Substitutions in a nanobody against an ArsR family regulator

The target is a bacterial transcriptional regulator of the ArsR family, and the binder is a nanobody. All structures and binding outcomes here are computational predictions, not experimental measurements.

Target sequence: MIIDHREATLARQCGHPCLEQVRLGDVLAALSDPVRLSIMCALSDGEERAWGDFCEPVAKSTLSHHMKVLREAGLIVTRHEGTRCFVRRRDEVDEIYPDLVSTVLSLAHRERNAKEGA

Starting nanobody: QVQLVETGGGLVQAGGSLRLSCAASGSISDNYAMGWFRQAPGKEREFVATILLGLDKTYYADSVKGRFTISRDNGKNMVYLQMHSLKPEDTAIYYCAAGRFGAARRPGRIDYWGQGTQVTVSS

Computed backbone of the complex, before any changes:
């Protein structure tokens, strides 16, 4: 028997909105925070990373909050494997909002450089 | 349309160094990554390194970390791959590639490919 695993149907994998539920306002709100921008920058190559790789600049409990905001906005995919947690960029949002996430990240980078390069 | 042109390939002894260059004709948006893939005979194209233009962030395949460095020239559409401590296993055709963030490490998601330059590392 072949079980049809609907990996692309993320609403059935706990805490991820369906693509139809992703809202522009929630995406923009999720990207309005420097810590969440930093997380999204780290995920910009599309590779899955262990949750612990993000613990340096923030407390562990604060990191969980930021990941939840990003997940509920539709910007990341999280996966549990036993007690380990992993995270990657949610590519499918780029099909709904082409270039939005990458443009925000690039503009934020330019802003930081203008202040620091002075 | 963007065209990517690689230069700098050649034959080098194991332990040697090479620098590959990629020139992009036309404008490439800051939303793009530019980088390198390689393909050995009989194998699939594999990711080597990339730089996310708008973020100035670099990423490397595990097999090349510490030996290869990707960089870009300010004010030019040029990306470089500096290769040190070359091994015979690095022998391949090296392709310059440009793709969007998030998918720049996957060959099927690359928007623009160069024609490739041969790197051969002899023992």
């Amino acid at each position: 028997m072949i079980i049809d695993h609907r990996e692309a149907t993320l609403a059935r994998q706990c805490g991820h909105p369906c693509l139809e539920q992703v809202r522009l306002g929630d995406v923009l709100a999720a990207l309005s925070d420097p810590v969440r921008l930093s997380i999204m920058c780290a995920l910009s190559d599309g590779e899955e990373r262990a949750w612990g790789d993000f613990c340096e600049p923030v407390a562990k409990s604060t990191l969980s909050h930021h990941m939840k905001v990003l997940r509920e906005a539709g910007l990341i995919v999280t996966r549990h494997e036993g007690t380990r947690c992993f995270v990657r960029r949610r590519d499918e949002v780029d099909e709904i909002y082409p270039d939005l996430v990458s443009t925000v990240l690039s503009l934020a980078h330019r802003e930081r450089n203008a202040k620091e390069g002075a | 349309q963007v065209q990517l042109v690689e230069t700098g390939g050649g034959l080098v002894q194991a332990g040697g160094s090479l620098r590959l260059s990629c020139a992009a004709s036309g404008s490439i948006s800051d939303n793009y990554a530019m980088g390198w893939f390689r393909q050995a005979p009989g194998k699939e194209r594999e990711f080597v390194a990339t730089i996310l233009l708008g973020l100035d962030k670099t990423y490397y395949a595990d097999s090349v970390k510490g030996r290869f460095t990707i960089s870009r020239d300010n004010g030019k559409n040029m990306v470089y791959l500096q290769m040190h401590s070359l091994k015979p296993e690095d022998t391949a055709i090296y392709y310059c590639a440009a793709g969007r963030f998030g998918a720049a490490r996957r060959p099927g998601r690359i928007d623009y490919w160069g024609q490739g330059t041969q790197v051969t590392v002899s023992s």

Numbering runs sequentially along each chain, without an antibody scheme. In the binder's CDR1, D30 forms a salt bridge with target R110, and N31 hydrogen-bonds to target S102 and T103. CDR2 lies against target C41, S44, D45, L105 and H109. CDR3 reaches target D45, E47, D91 and D99 with its arginines. Each mutant is compared with the template, the best design so far.

1. In CDR3, R105 forms salt bridges with target D45 and E47. What does R105N do? Result: The mutant is less likely to bind, by the model, and the template stays. No reliable pose emerges, probably because short, neutral asparagine cannot replace those charge pairs.

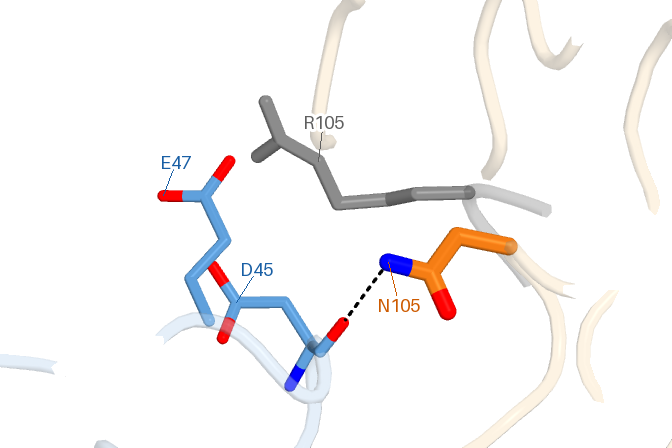
R105N beside target D45 and E47, with the old side chain gray, the new one orange and target residues blue. Here and below, any dashes link polar atoms that lie close in one sampled model; the text follows the consensus of the predictions, so the two can differ.

2. L55 in CDR2 rests on target C41, L105 and H109, while R100 in CDR3 pairs with target D99. How does L55F/R100K fare? Result: The model rates binding less likely, so neither substitution is kept. The pose is uncertain, and either the bulkier ring or the shorter cation could be responsible.

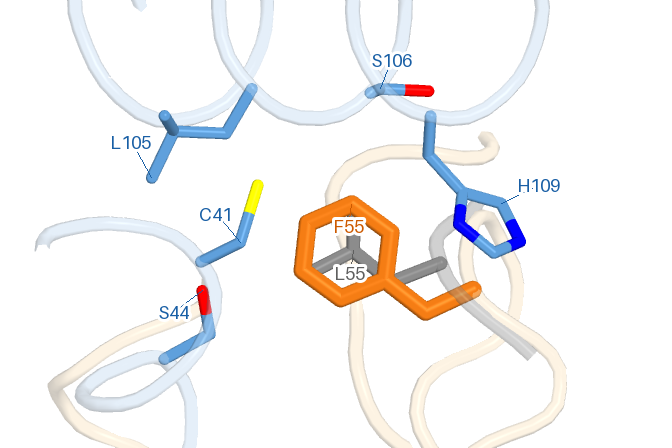
L55F near target C41, L105 and H109.

3. In CDR3, F101 lies against target S102, and G102 makes a backbone hydrogen bond with target S44. What follows from F101W/G102K? Result: This mutant is more likely to bind, by the model, and becomes the template. W101 covers target S44, S102 and L105, while K102 keeps the backbone bond and adds a salt bridge to target D94. Binder D56 gains a hydrogen bond to target H109, and binder N31 loses one to target T103. Binder R106 takes over the bridge to target E47 from R105, which now lies near the positive target R49. Broader packing and added charge may both help, but their shares are unknown.

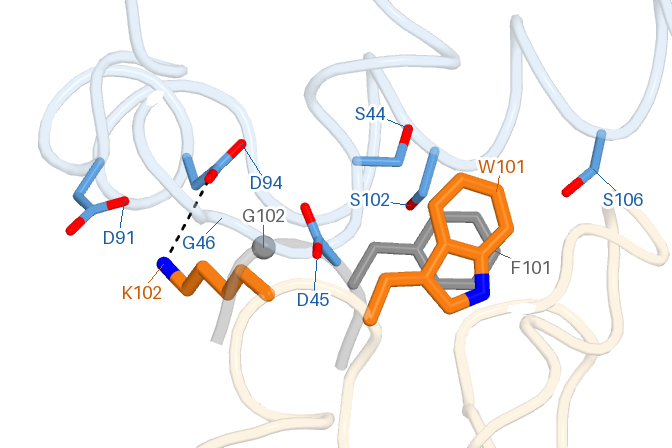
F101W/G102K among target S44, D91, D94 and S102.

4. Besides packing on target C41, L105 and H109, binder L55 hydrogen-bonds to H109 through its backbone. What happens with L55V? Result: The modelled likelihood of binding is about the same, and leucine stays. Valine still touches target C41 and L105 but loses H109, suggesting that the hydrophobic contact with the first two matters more.

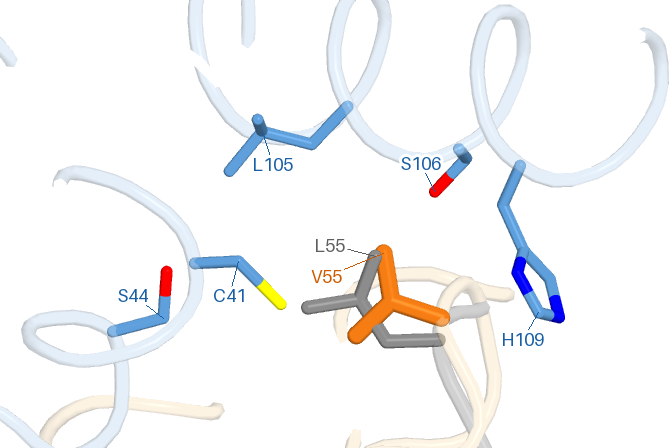
L55V near target C41, L105 and H109.

5. In CDR2, D56 hydrogen-bonds to target H109, and Y59 leans on target D45. What is the effect of D56E/Y59R? Result: Binding becomes far less likely in the model, and the pair is dropped. No pose is dependable. The longer acid may miss the histidine, or arginine may replace the flat ring poorly.

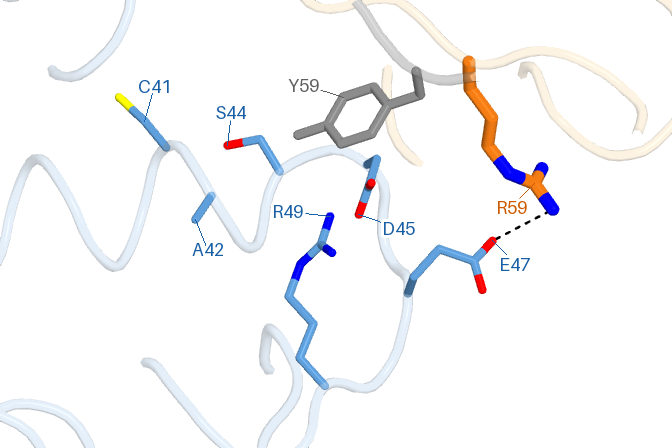
Y59R near target C41, D45 and E47.

6. L52 in CDR2 touches target S44, while binder R105 bridges to target D45 and rests on E47, close to R49. How does L52P/R105K compare? Result: By the model, it is far less likely to bind, so the template stands. The complex has no convincing arrangement. Proline could distort CDR2, but this pair alone cannot assign the cause.

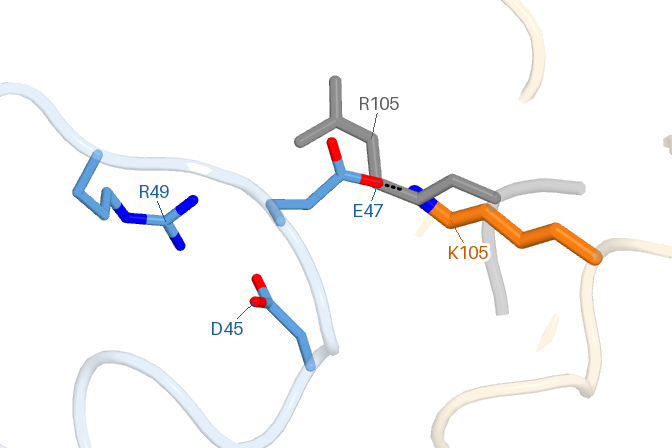
R105K beside target D45, E47 and R49.

7. G54 in CDR2 only grazes target S106 and H109. What does G54S bring? Result: The predicted chance of binding falls steeply, and glycine stays. The model cannot place the mutant reliably. There may be no room for a side chain, or the loop may need a backbone shape that favors glycine.

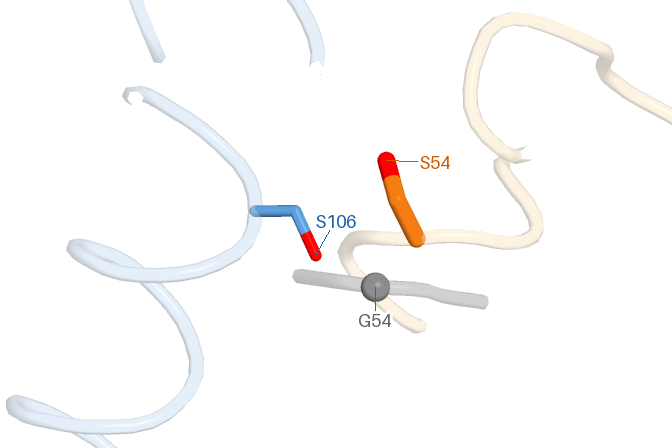
G54S next to target S106.

8. Binder D56 bonds to target H109, and binder R105 contacts target D45 and E47. Where does D56L/R105Q lead? Result: The mutant is far less likely to bind, by the model, and is set aside. Its pose is unresolved. Leucine removes a hydrogen-bonding group and glutamine a positive charge. The latter echoes R105N, though either loss could matter.

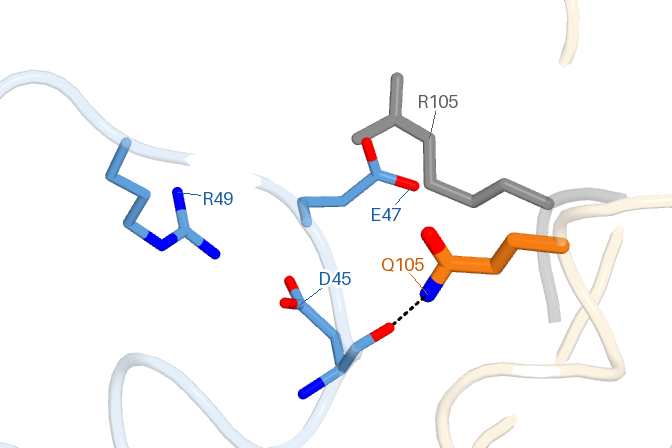
R105Q beside target D45, E47 and R49.

9. Binder G54 sits at the fringe of target S106 and H109. What comes of G54A? Result: The model finds binding far less likely, leaving the template unchanged. Again there is no trustworthy pose. Alanine adds only a methyl group, so serine's hydroxyl was probably not the main problem.

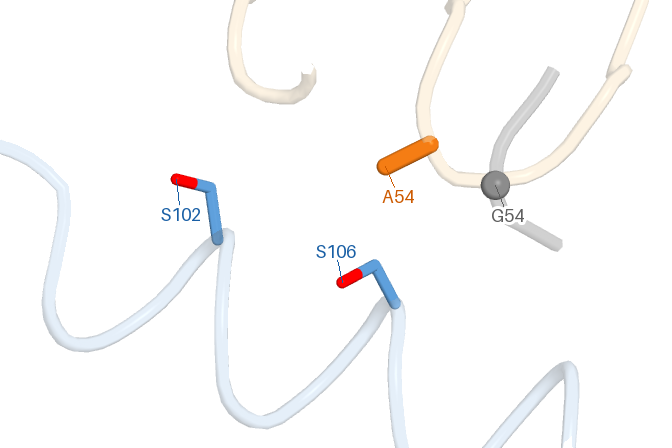
G54A near target S102 and S106.

10. Binder L55 nestles against target C41, L105 and H109. What does L55F do alone? Result: It is far less likely to bind, by the model, and is not kept. No settled pose appears. Since valine is tolerated, the site seems to suit aliphatic side chains and to lack room for a ring. This substitution could also account for mutant 2.

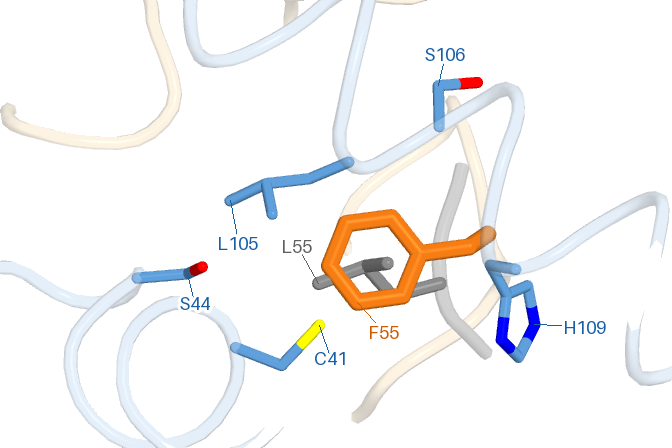
L55F facing target C41, L105 and H109.

11. Binder R105 pairs with target D45 and touches E47, with R49 nearby. How does R105K fare alone? Result: The model judges it more likely to bind, making it the template. Lysine keeps the D45 bridge and packs against both acids, still near R49, while binder R106 loses its bridge to target E47. Positive charge appears important, though the contacts do not clearly explain lysine's advantage. L52P is now the likely cause of the drop in mutant 6.

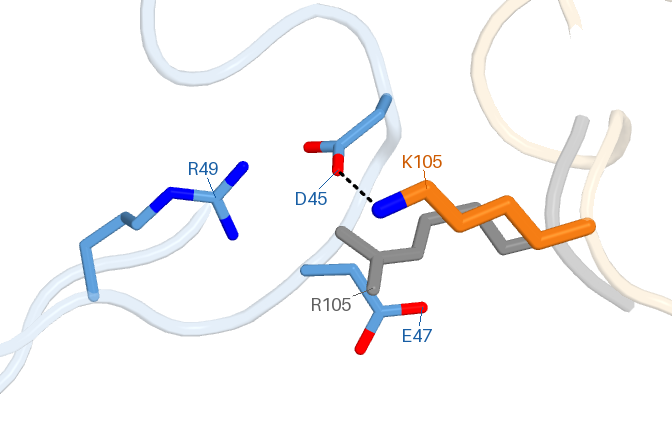
R105K with target D45, E47 and R49.

12. Binder G54 makes only slight contact with target S106 and H109. What about G54D? Result: Binding is far less likely, by the model, and the substitution is discarded. No clear pose results. A charged side chain presumably meets the same constraint as serine and alanine.

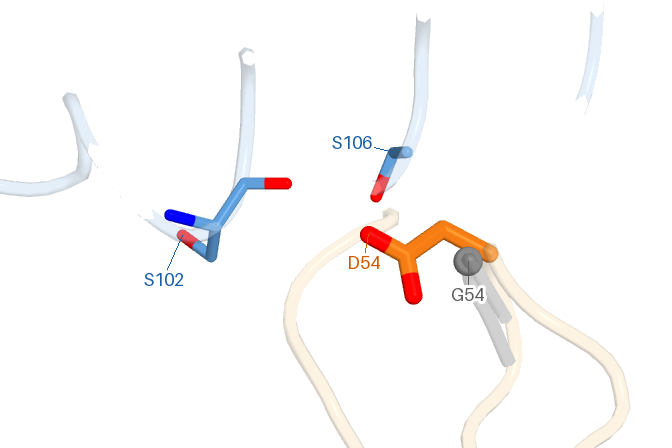
G54D laid onto the earlier design's pose, near target S102 and S106.

13. With binder G54 just brushing target S106 and H109, what does G54L change? Result: The mutant is predicted to be far less likely to bind, so glycine remains. Its placement is uncertain, and a larger hydrophobic surface apparently cannot offset crowding or loop strain.

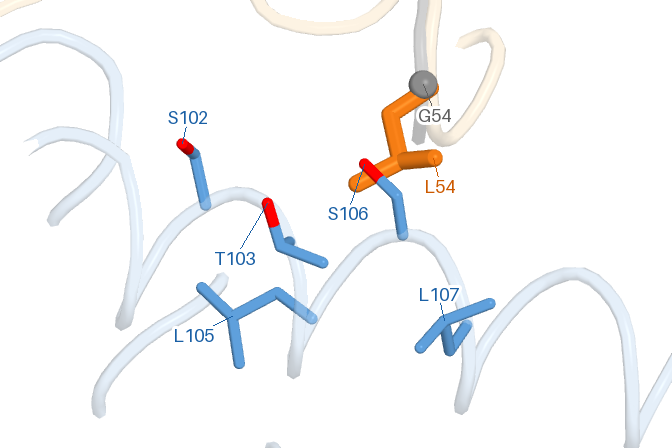
G54L laid onto the earlier design's pose, near target S102, L105 and S106.

14. S29 in CDR1 has no lasting contact with the target. What is the outcome of S29N? Result: The modelled chance of binding rises, and this mutant becomes the template. N29 makes no steady contact either. Nearby, binder N31 trades a hydrogen bond to target D99 for bonds to the side chain and backbone of T103, and binder K57 bonds to the backbone of target C41. The benefit may come indirectly, through loop positioning.

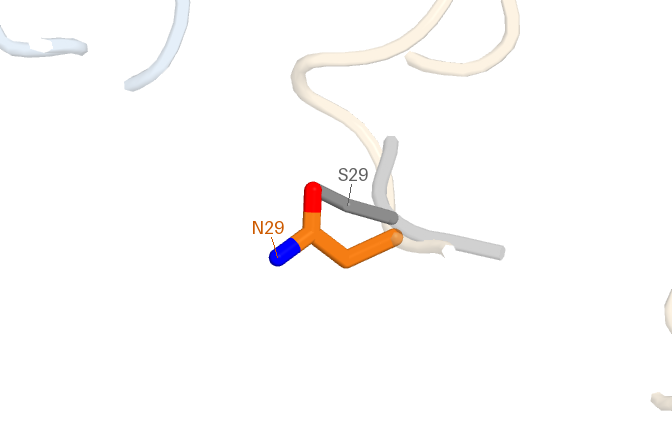
S29N, with no target residue close enough to draw.

15. I110 in CDR3 also lacks a steady target contact. How does I110M turn out? Result: It is more likely to bind, by the model, and is carried forward as the template. Methionine makes no lasting contact, but binder A104 now packs against target D45, and binder R106 loses a bond to the backbone of target G46. CDR3 may settle differently, though these shifts do not clearly explain the gain.

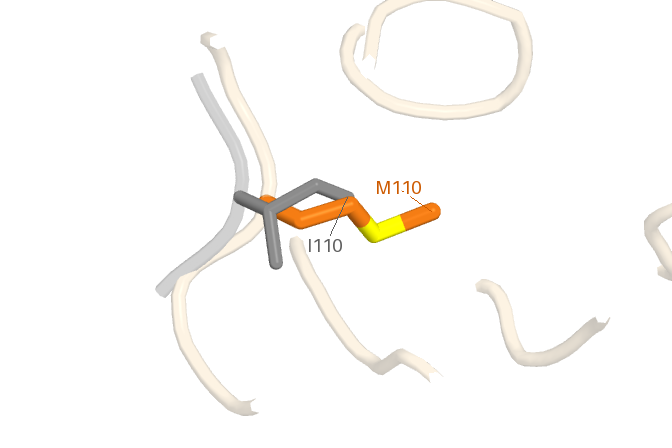
I110M, with no target residue close enough to draw.

16. Binder G54 skims target S106 and H109. What happens with G54Y? Result: The model makes binding far less likely, and the template holds. No credible pose forms. Every replacement tried here fares alike, whatever its size or polarity, pointing to a need for glycine itself.

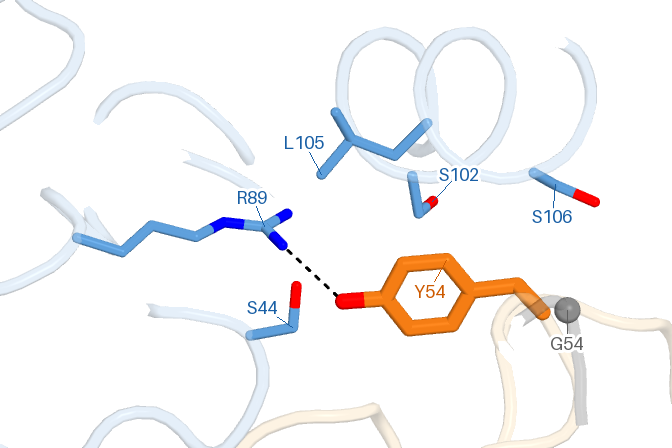
G54Y near target S102, L105 and S106.

The best design carries S29N/F101W/G102K/R105K/I110M. By the model, it is far more likely to bind than the start, and its interface is predicted with confidence.

Final nanobody: QVQLVETGGGLVQAGGSLRLSCAASGSINDNYAMGWFRQAPGKEREFVATILLGLDKTYYADSVKGRFTISRDNGKNMVYLQMHSLKPEDTAIYYCAAGRWKAAKRPGRMDYWGQGTQVTVSS

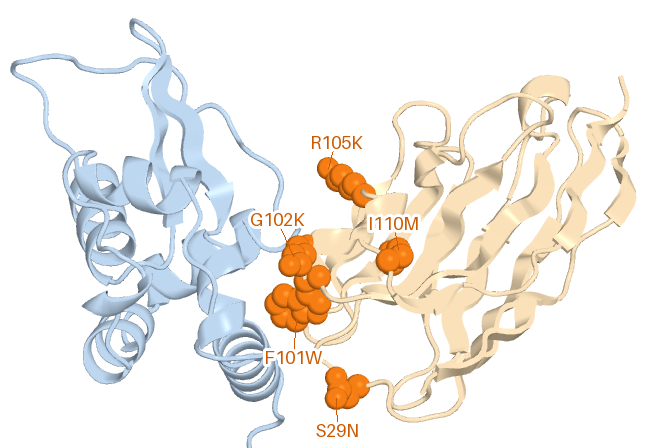
The final complex, with the target pale blue, the binder pale orange and side chains that differ from the start as orange spheres.

The predictions favor positive side chains facing the target's acids. In the final design, binder R100 pairs with target D99, K105 with D45, R106 with E47 and R109 with D91, which binder K102 also touches. They favor an aliphatic residue at binder 55 against target C41 and L105. Binder W101, tested only together with K102, spreads a broad ring over target S44, S102 and L105. On the polar side, binder N31 bonds to target S102 and T103, and binder D30 pairs with target R110. Binder N29 and M110 seem to help indirectly.

The predictions argue against replacing binder G54, placing phenylalanine at 55, removing the charge at 105 and, probably, putting proline at 52. Binder D56 and Y59 are best left in place, although neither was changed alone.